# Reading a Mixed-Charge Helical Site on a Bacterial Thioesterase

The target is a thioesterase domain-containing protein from Bacteria, a family whose members typically cleave thioester bonds. The binder is an 86-residue helical miniprotein. Every structure and every binding effect below is a model's estimate, plausible at best, and none has been measured.

Target sequence: MSGAAMDRAHYDAIEGFYDTSPIHRTLGLKLKVPGDGEAVIVFDGNAGATNRRGDAAGGAIAQMIDSAVVQAARTRLAHTDSTVTIELKVNYLRAAPARLNLSARGRLDHFGRTTAVGSARVEDEAGKLYALGIVTVSIKKAEAA

Starting binder: MVPVVIVDSENQRRLAAKLAGVAFRASRDEYLEGLRVLAERYRDDPEALALIARVEALVRALPDDGSWRALMERLYNGEDISGAAR

The chemical problem is a mixed surface. Small and greasy target residues (M6, A9, A13, F17) sit among acids (D12, E15, D19) and bases (R8, R25, K30, R74). A binder must cover the first group while matching charges with the second. The starting binder sets R14, K18, V22 and F24 of its helix 1 along this surface, with V37, L38 and R41 from helix 2 and E73 and Y76 from helix 4. Each round tests mutations on the reference, the best design so far.

## Round 1: K18F + E73I

Binder K18, in helix 1, packs against target D12 and G16 and forms a salt bridge with target E15. Binder E73, in helix 4, hydrogen-bonds to target H79. Both mutations replace a charged side chain with a greasy one.

Mutation: K18F + E73I; predicted binding call: far weaker than the reference, which stays in place. The model offers no trustworthy placement, so new contacts cannot be read. Losing two charged partners at once is a plausible reason, but the pair cannot be separated.

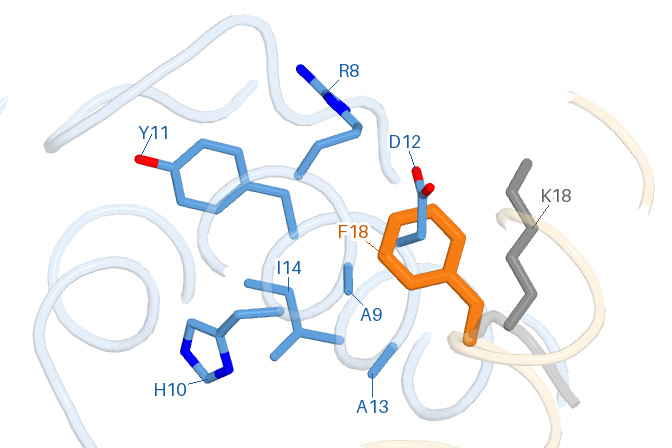
Close-up of K18F laid onto the earlier design's pose, near target D12 and A13, with the old side chain gray, the new one orange and target residues blue. Each close-up shows one of several predicted models, with close polar atoms joined by dashes; some don't hold up in repeat predictions, and the text doesn't count them.

## Round 2: R14K + G78S

Binder R14, in helix 1, packs on target R8 and D12 and pairs with D12's charge, despite the like charge of R8 nearby. Binder G78 lies in a loop without a steady target contact.

The binder bearing R14K + G78S is predicted to underperform the reference by a wide margin, so the reference is kept. The interface is not confidently placed. Lysine keeps the positive charge, so charge alone does not account for the drop, and G78S may contribute.

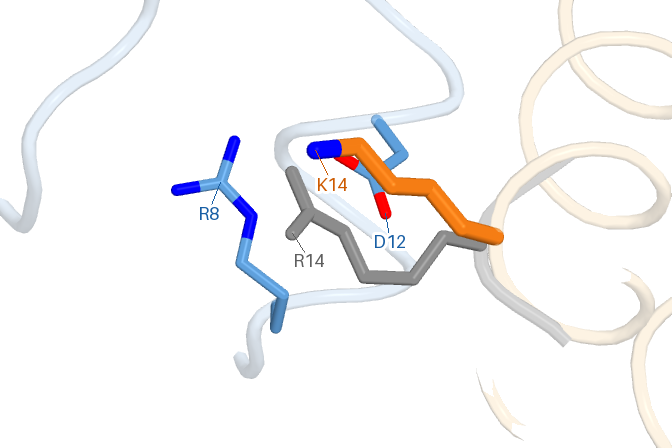
Close-up of R14K with target R8 and D12.

## Round 3: K18N + R25M

K18 is tested again, this time as a shorter, neutral amide, which gives up the charge facing target E15. Binder R25, in the loop after helix 1, only grazes target F17; methionine removes its charge too.

Per the model, binding after K18N + R25M moves sharply downward relative to the reference, which is retained. No reliable pose emerges. The lost positive charge at 18 is a likely factor, though R25M is not isolated.

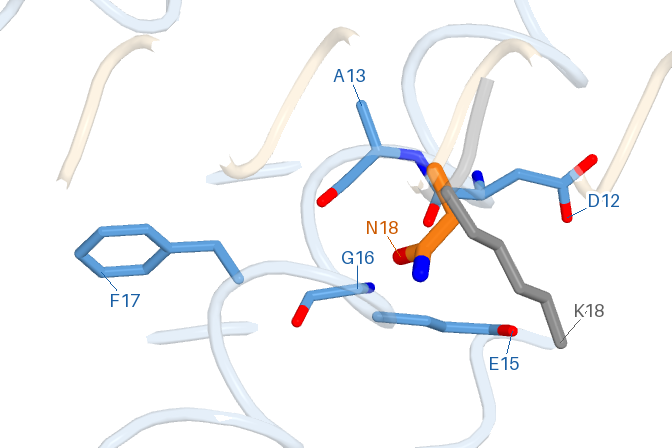
Close-up of K18N laid onto the earlier design's pose, near target D12, E15 and G16.

## Round 4: G21V + Y76A

Binder G21, in helix 1, comes only lightly near target A13 and F17. Binder Y76, in helix 4, packs on target M6, H10 and A13 and hydrogen-bonds to H10. One mutation adds bulk; the other removes most of a large side chain.

The computed effect of G21V + Y76A on binding is strongly detrimental, and the reference does not change. The new contacts are too uncertain to describe. Alanine has little surface with which to replace tyrosine's packing, a probable but unisolated cause.

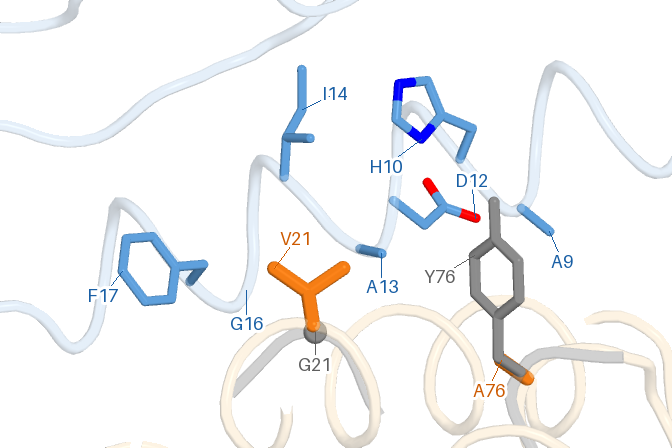
Close-up of Y76A and G21V laid onto the earlier design's pose, near target H10, A13 and F17.

## Round 5: F24E + Y76R

Binder F24, near the end of helix 1, packs on target A13 and H79. Y76 has the contacts described in Round 4. Here both aromatics become charged, one acidic and one basic.

[F24E + Y76R] predicted binding outlook: strongly negative; the reference carries on. E24 now packs on target F17 and H79, while R76 makes only slight contact with target A9, A13 and H79. Charged groups probably suit this greasy patch poorly.

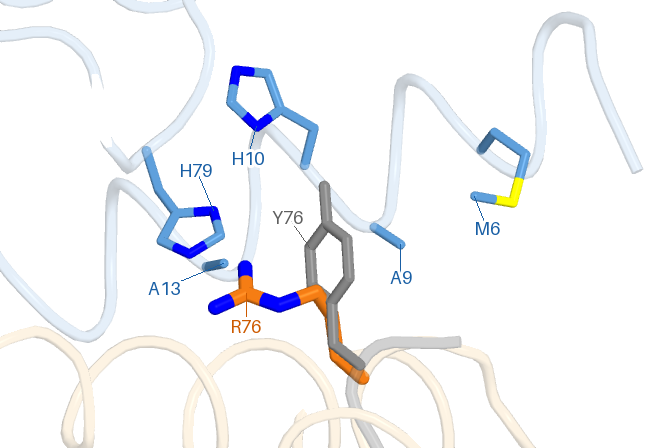
Close-up of Y76R with target M6, H10, A13 and H79.

## Round 6: F24T + V37L

F24 changes to a small polar residue. Binder V37, in helix 2, packs on target T20 and R25, and leucine makes it slightly larger.

Mutation: F24T + V37L; predicted binding call: weaker than the reference, which remains. T24 shifts to target F17, L37 keeps both of its neighbors, and the hydrogen bonds from binder E73 to target H79 and Y76 to target H10 disappear. With V37's contacts preserved, the loss of aromatic surface at 24 is the likelier problem, though this is not proven.

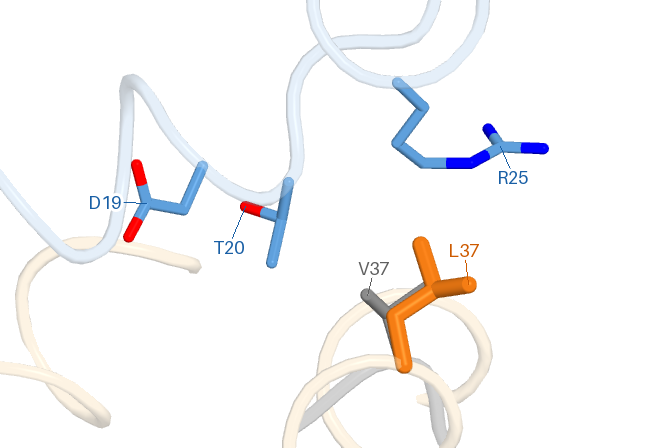
Close-up of V37L with target D19, T20 and R25.

## Round 7: A26S + Y76L

Binder A26 sits in a loop with no steady target contact. Y76 becomes leucine, which keeps a greasy side chain but gives up the ring and the hydroxyl that accompany its contacts with target H10.

The binder bearing A26S + Y76L is predicted to outperform the reference, and it becomes the new reference. L76 packs on target A9, and S26 lightly approaches target F17. The F24 packing on target A13 and the E73 hydrogen bond to target H79 are lost, so a contact tally does not explain the gain. A compact greasy residue facing an alanine is a reasonable fit.

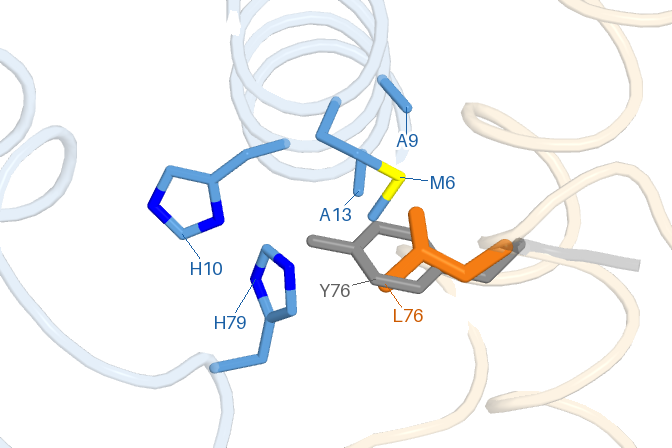
Close-up of Y76L with target M6, A9, H10 and A13.

## Round 8: R14Y + V37Q

R14 still packs on target R8 and D12 and bridges to D12; tyrosine would end that charge pairing. V37, against target T20 and R25, becomes a polar amide.

Per the model, binding after R14Y + V37Q moves steeply downward relative to the reference, and neither mutation is carried forward. The pose is too unsure to give contacts. Loss of the positive charge opposite target D12 may contribute, alongside the change at 37.

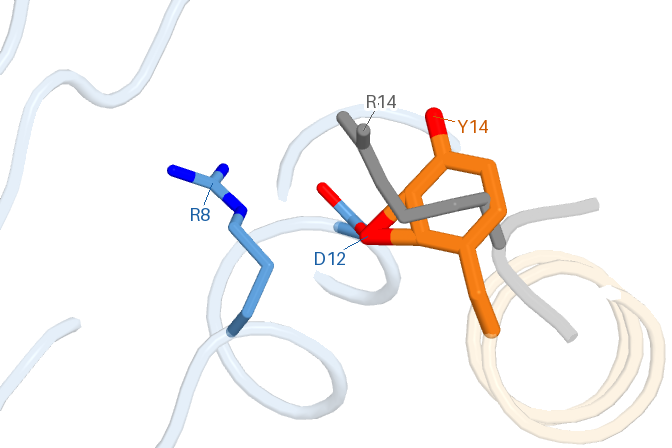
Close-up of R14Y with target R8 and D12.

## Round 9: F24L + L76Y

In the current reference, F24 packs on target H79 and L76 on target A9. This round trims the first to leucine and returns the second to tyrosine.

The predicted effect of F24L + L76Y on binding is heavily detrimental, so F24 and L76 stay. L24 still packs on target H79, and Y76 regains target H10, A13 and H79, with the hydrogen bond to H10. Binder E33 also gains a salt bridge with target R25. These added contacts do not explain the fall; the lost aromatic ring at 24 might.

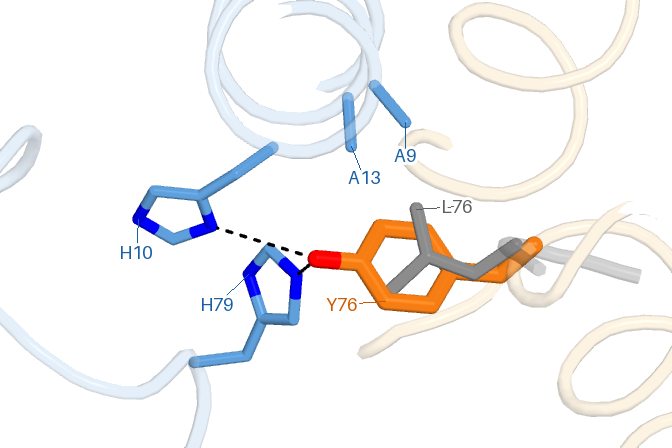
Close-up of L76Y with target A9, H10, A13 and H79.

## Round 10: V22I + R25M

Binder V22, in helix 1, packs on target G16. Binder R25 now packs on target F17, and its side chain hydrogen-bonds to the backbone of target H79, even with target R74's like charge close by.

[V22I + R25M] modelled binding outlook: negative; the reference holds. I22 moves its packing to target T20, and M25 keeps target F17 but cannot make the side-chain hydrogen bond. That loss is a sensible explanation, with V22I as a confounder.

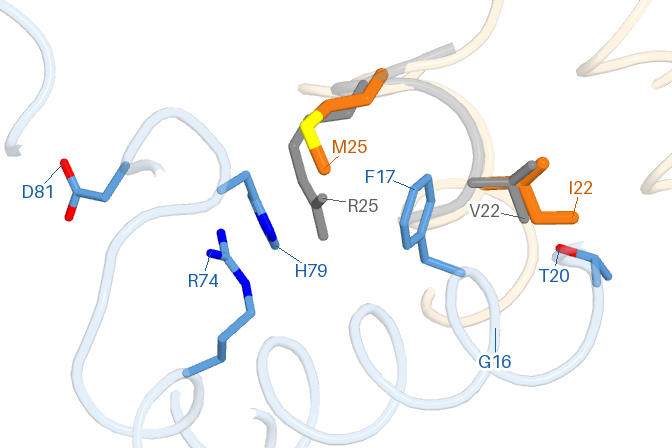
Close-up of V22I and R25M with target G16, F17, T20 and H79.

## Round 11: K18T + V22R

K18, still bridging to target E15, becomes a short neutral residue. V22, against target G16, becomes long and positively charged.

Mutation: K18T + V22R; predicted binding call: far weaker than the reference, which is unchanged. No dependable contacts can be assigned. Moving the positive charge from 18 to 22 evidently does not compensate in the model, perhaps because it no longer faces target E15.

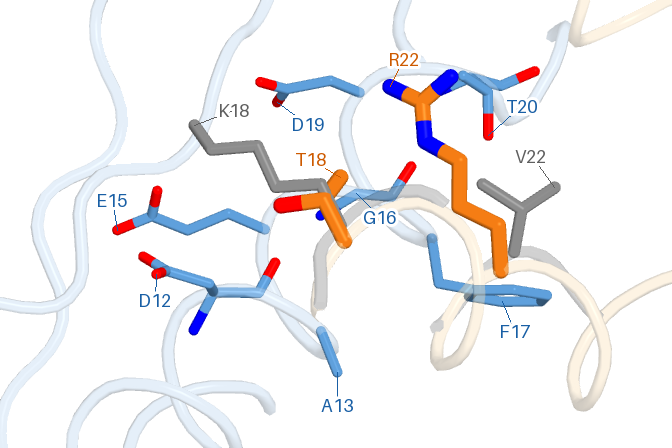
Close-up of K18T and V22R laid onto the earlier design's pose, near target D12, E15, G16 and T20.

## Round 12: K18Y + G34D

K18 becomes a large aromatic without its positive charge. Binder G34, in helix 2 and just within reach of target T20, gains an acidic side chain.

The binder bearing K18Y + G34D is predicted to underperform the reference badly, so K18 and G34 remain. The modelled interface is not reliable enough to interpret. Loss of the charge match with target E15 is again a plausible reason, but G34D could also matter.

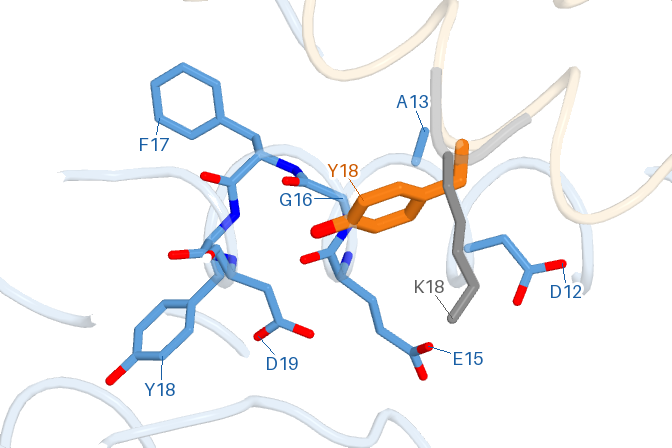
Close-up of K18Y laid onto the earlier design's pose, near target D12, E15 and G16.

## Round 13: L38I + N77T

Binder L38, in helix 2, packs on target T20; isoleucine is the same size but branches differently. Binder N77, in helix 4, has no steady target contact.

Per the model, binding after L38I + N77T moves downward relative to the reference, which stands. I38 keeps target T20 and T77 reaches target M6, but binder R25 loses its hydrogen bond to the backbone of target H79. That lost bond may explain the decline; neither mutation can be blamed alone.

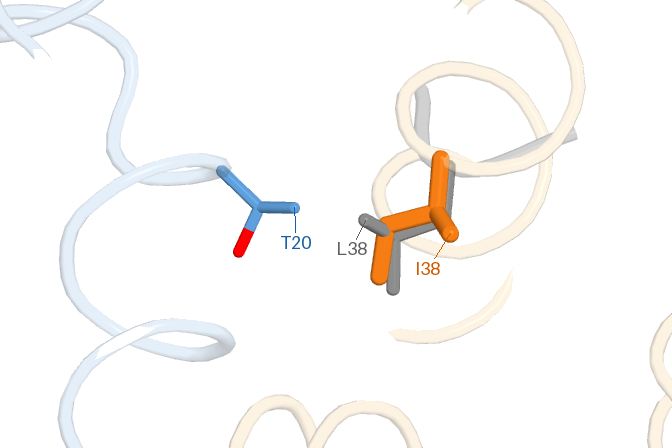
Close-up of L38I with target T20.

## Round 14: R25T + R36Y

Binder R25 keeps its packing on target F17 and its hydrogen bond to the H79 backbone. Binder R36, in helix 2, lies near the like charge of target R25.

The computed effect of R25T + R36Y on binding is severely detrimental, and both arginines are kept. T25 only skims target F17, Y36 finds no steady contact, and F24 regains packing on target A13. Threonine is probably too short to replace arginine's reach, though R36Y is entangled with it.

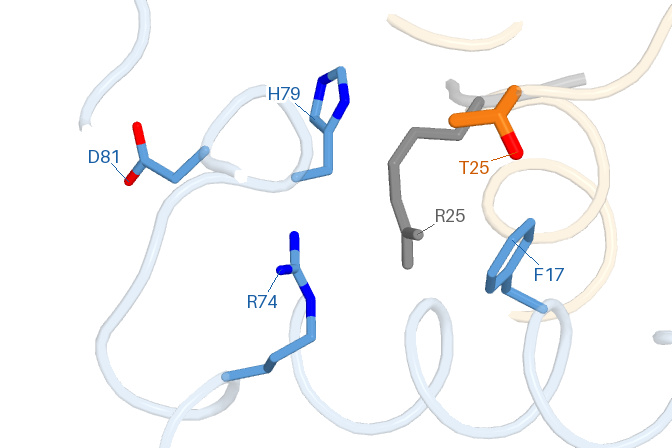
Close-up of R25T with target F17, R74, H79 and D81.

## Round 15: K18Q + R25M

Glutamine keeps much of K18's length and polarity but not its charge. R25M again removes the side chain that bonds to the H79 backbone.

[K18Q + R25M] predicted binding outlook: strongly negative; the reference persists. Q18 still packs on target D12 and G16 but has no salt bridge with target E15, and M25 still packs on target F17. Binder R14 picks up a bridge to E15, yet the prediction remains poor. Contact without charge appears insufficient at 18, with R25M a possible contributor.

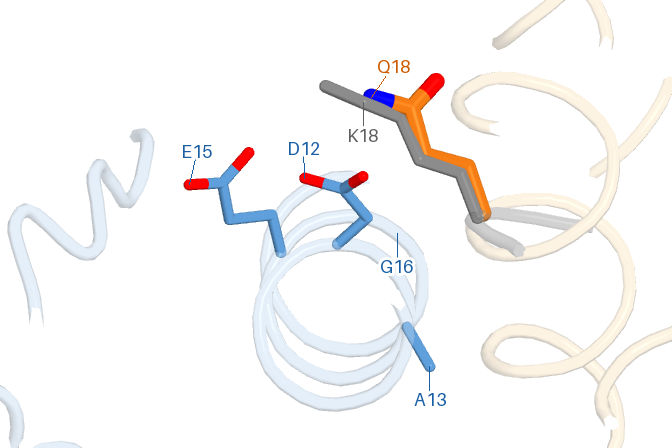
Close-up of K18Q with target D12, E15 and G16.

## Round 16: N77R + D80R

Neither N77, in helix 4, nor D80, in the loop beyond it, has a steady target contact. Both become arginine, and D80R reverses a charge.

Mutation: N77R + D80R; predicted binding call: improved over the reference, so both mutations are carried forward. R77 packs on target M6, while R80 still touches nothing steadily. The long side chain at 77 offers a reason for the gain, but any contribution from D80R is unresolved.

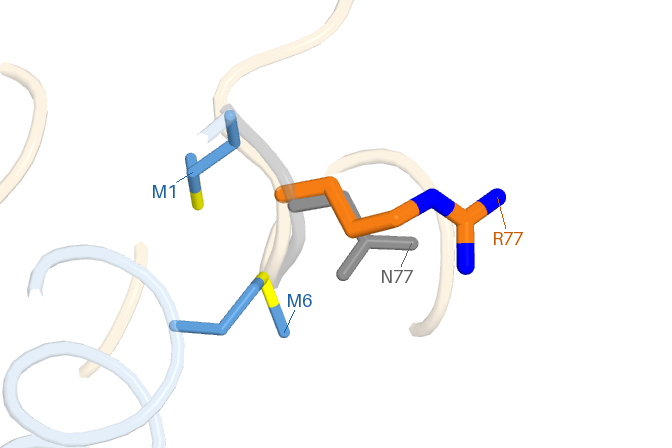
Close-up of N77R with target M1 and M6.

## Round 17: F24M + R36V

F24, packed on target H79, becomes a flexible, greasy, non-aromatic residue. R36, near target R25, loses its charge.

The binder bearing F24M + R36V is predicted to underperform the reference by a large margin, and the reference survives. M24 still packs on target H79, V36 has no steady contact, and binder R25 loses its hydrogen bond to the H79 backbone. Greasy contact alone does not seem to replace the ring at 24, though R36V clouds the reading.

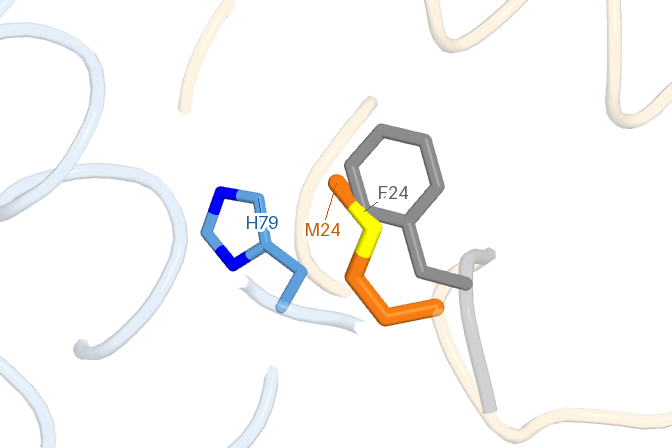
Close-up of F24M with target H79.

## The best design and what the site wants

The best design carries A26S, Y76L, N77R and D80R, and is predicted to bind far better than the starting binder.

Final binder: MVPVVIVDSENQRRLAAKLAGVAFRSSRDEYLEGLRVLAERYRDDPEALALIARVEALVRALPDDGSWRALMERLLRGERISGAAR

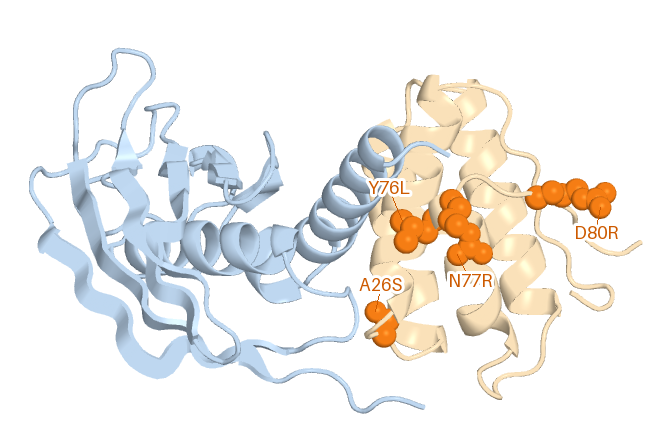
The whole final complex, with the target pale blue, the binder pale orange and the side chains that differ from the start shown as orange spheres.

The predictions favor a positive charge at binder 18, facing target E15. Phenylalanine, asparagine, threonine, tyrosine and glutamine all fare far worse there, each alongside another mutation. Arginine is favored at 14, beside target D12; lysine and tyrosine both fall, so charge may not be the whole requirement.

At 24, the predictions favor phenylalanine against target H79. Glutamate, threonine, leucine and methionine all lose ground, always in pairs. At 76, leucine against target A9 appears in the improved design, while alanine, arginine and a return to tyrosine accompany losses. More contacts with target H10 do not guarantee a better prediction.

Arginine at 25 is worth keeping for target F17 and the H79 backbone, since methionine and threonine appear only in weaker designs. The greasy residues V22, V37 and L38 also look best left alone around target G16, T20 and R25, although no change there was tested singly. R36 deserves the same caution, even though its contacts do not show why. At 77, a long arginine over target M6 is favored, with D80R's share unknown.

Overall, the predictions favor matched charge near the target's acids, compact or aromatic greasy surface at the positions that suit each, and caution about trading either for mere contact.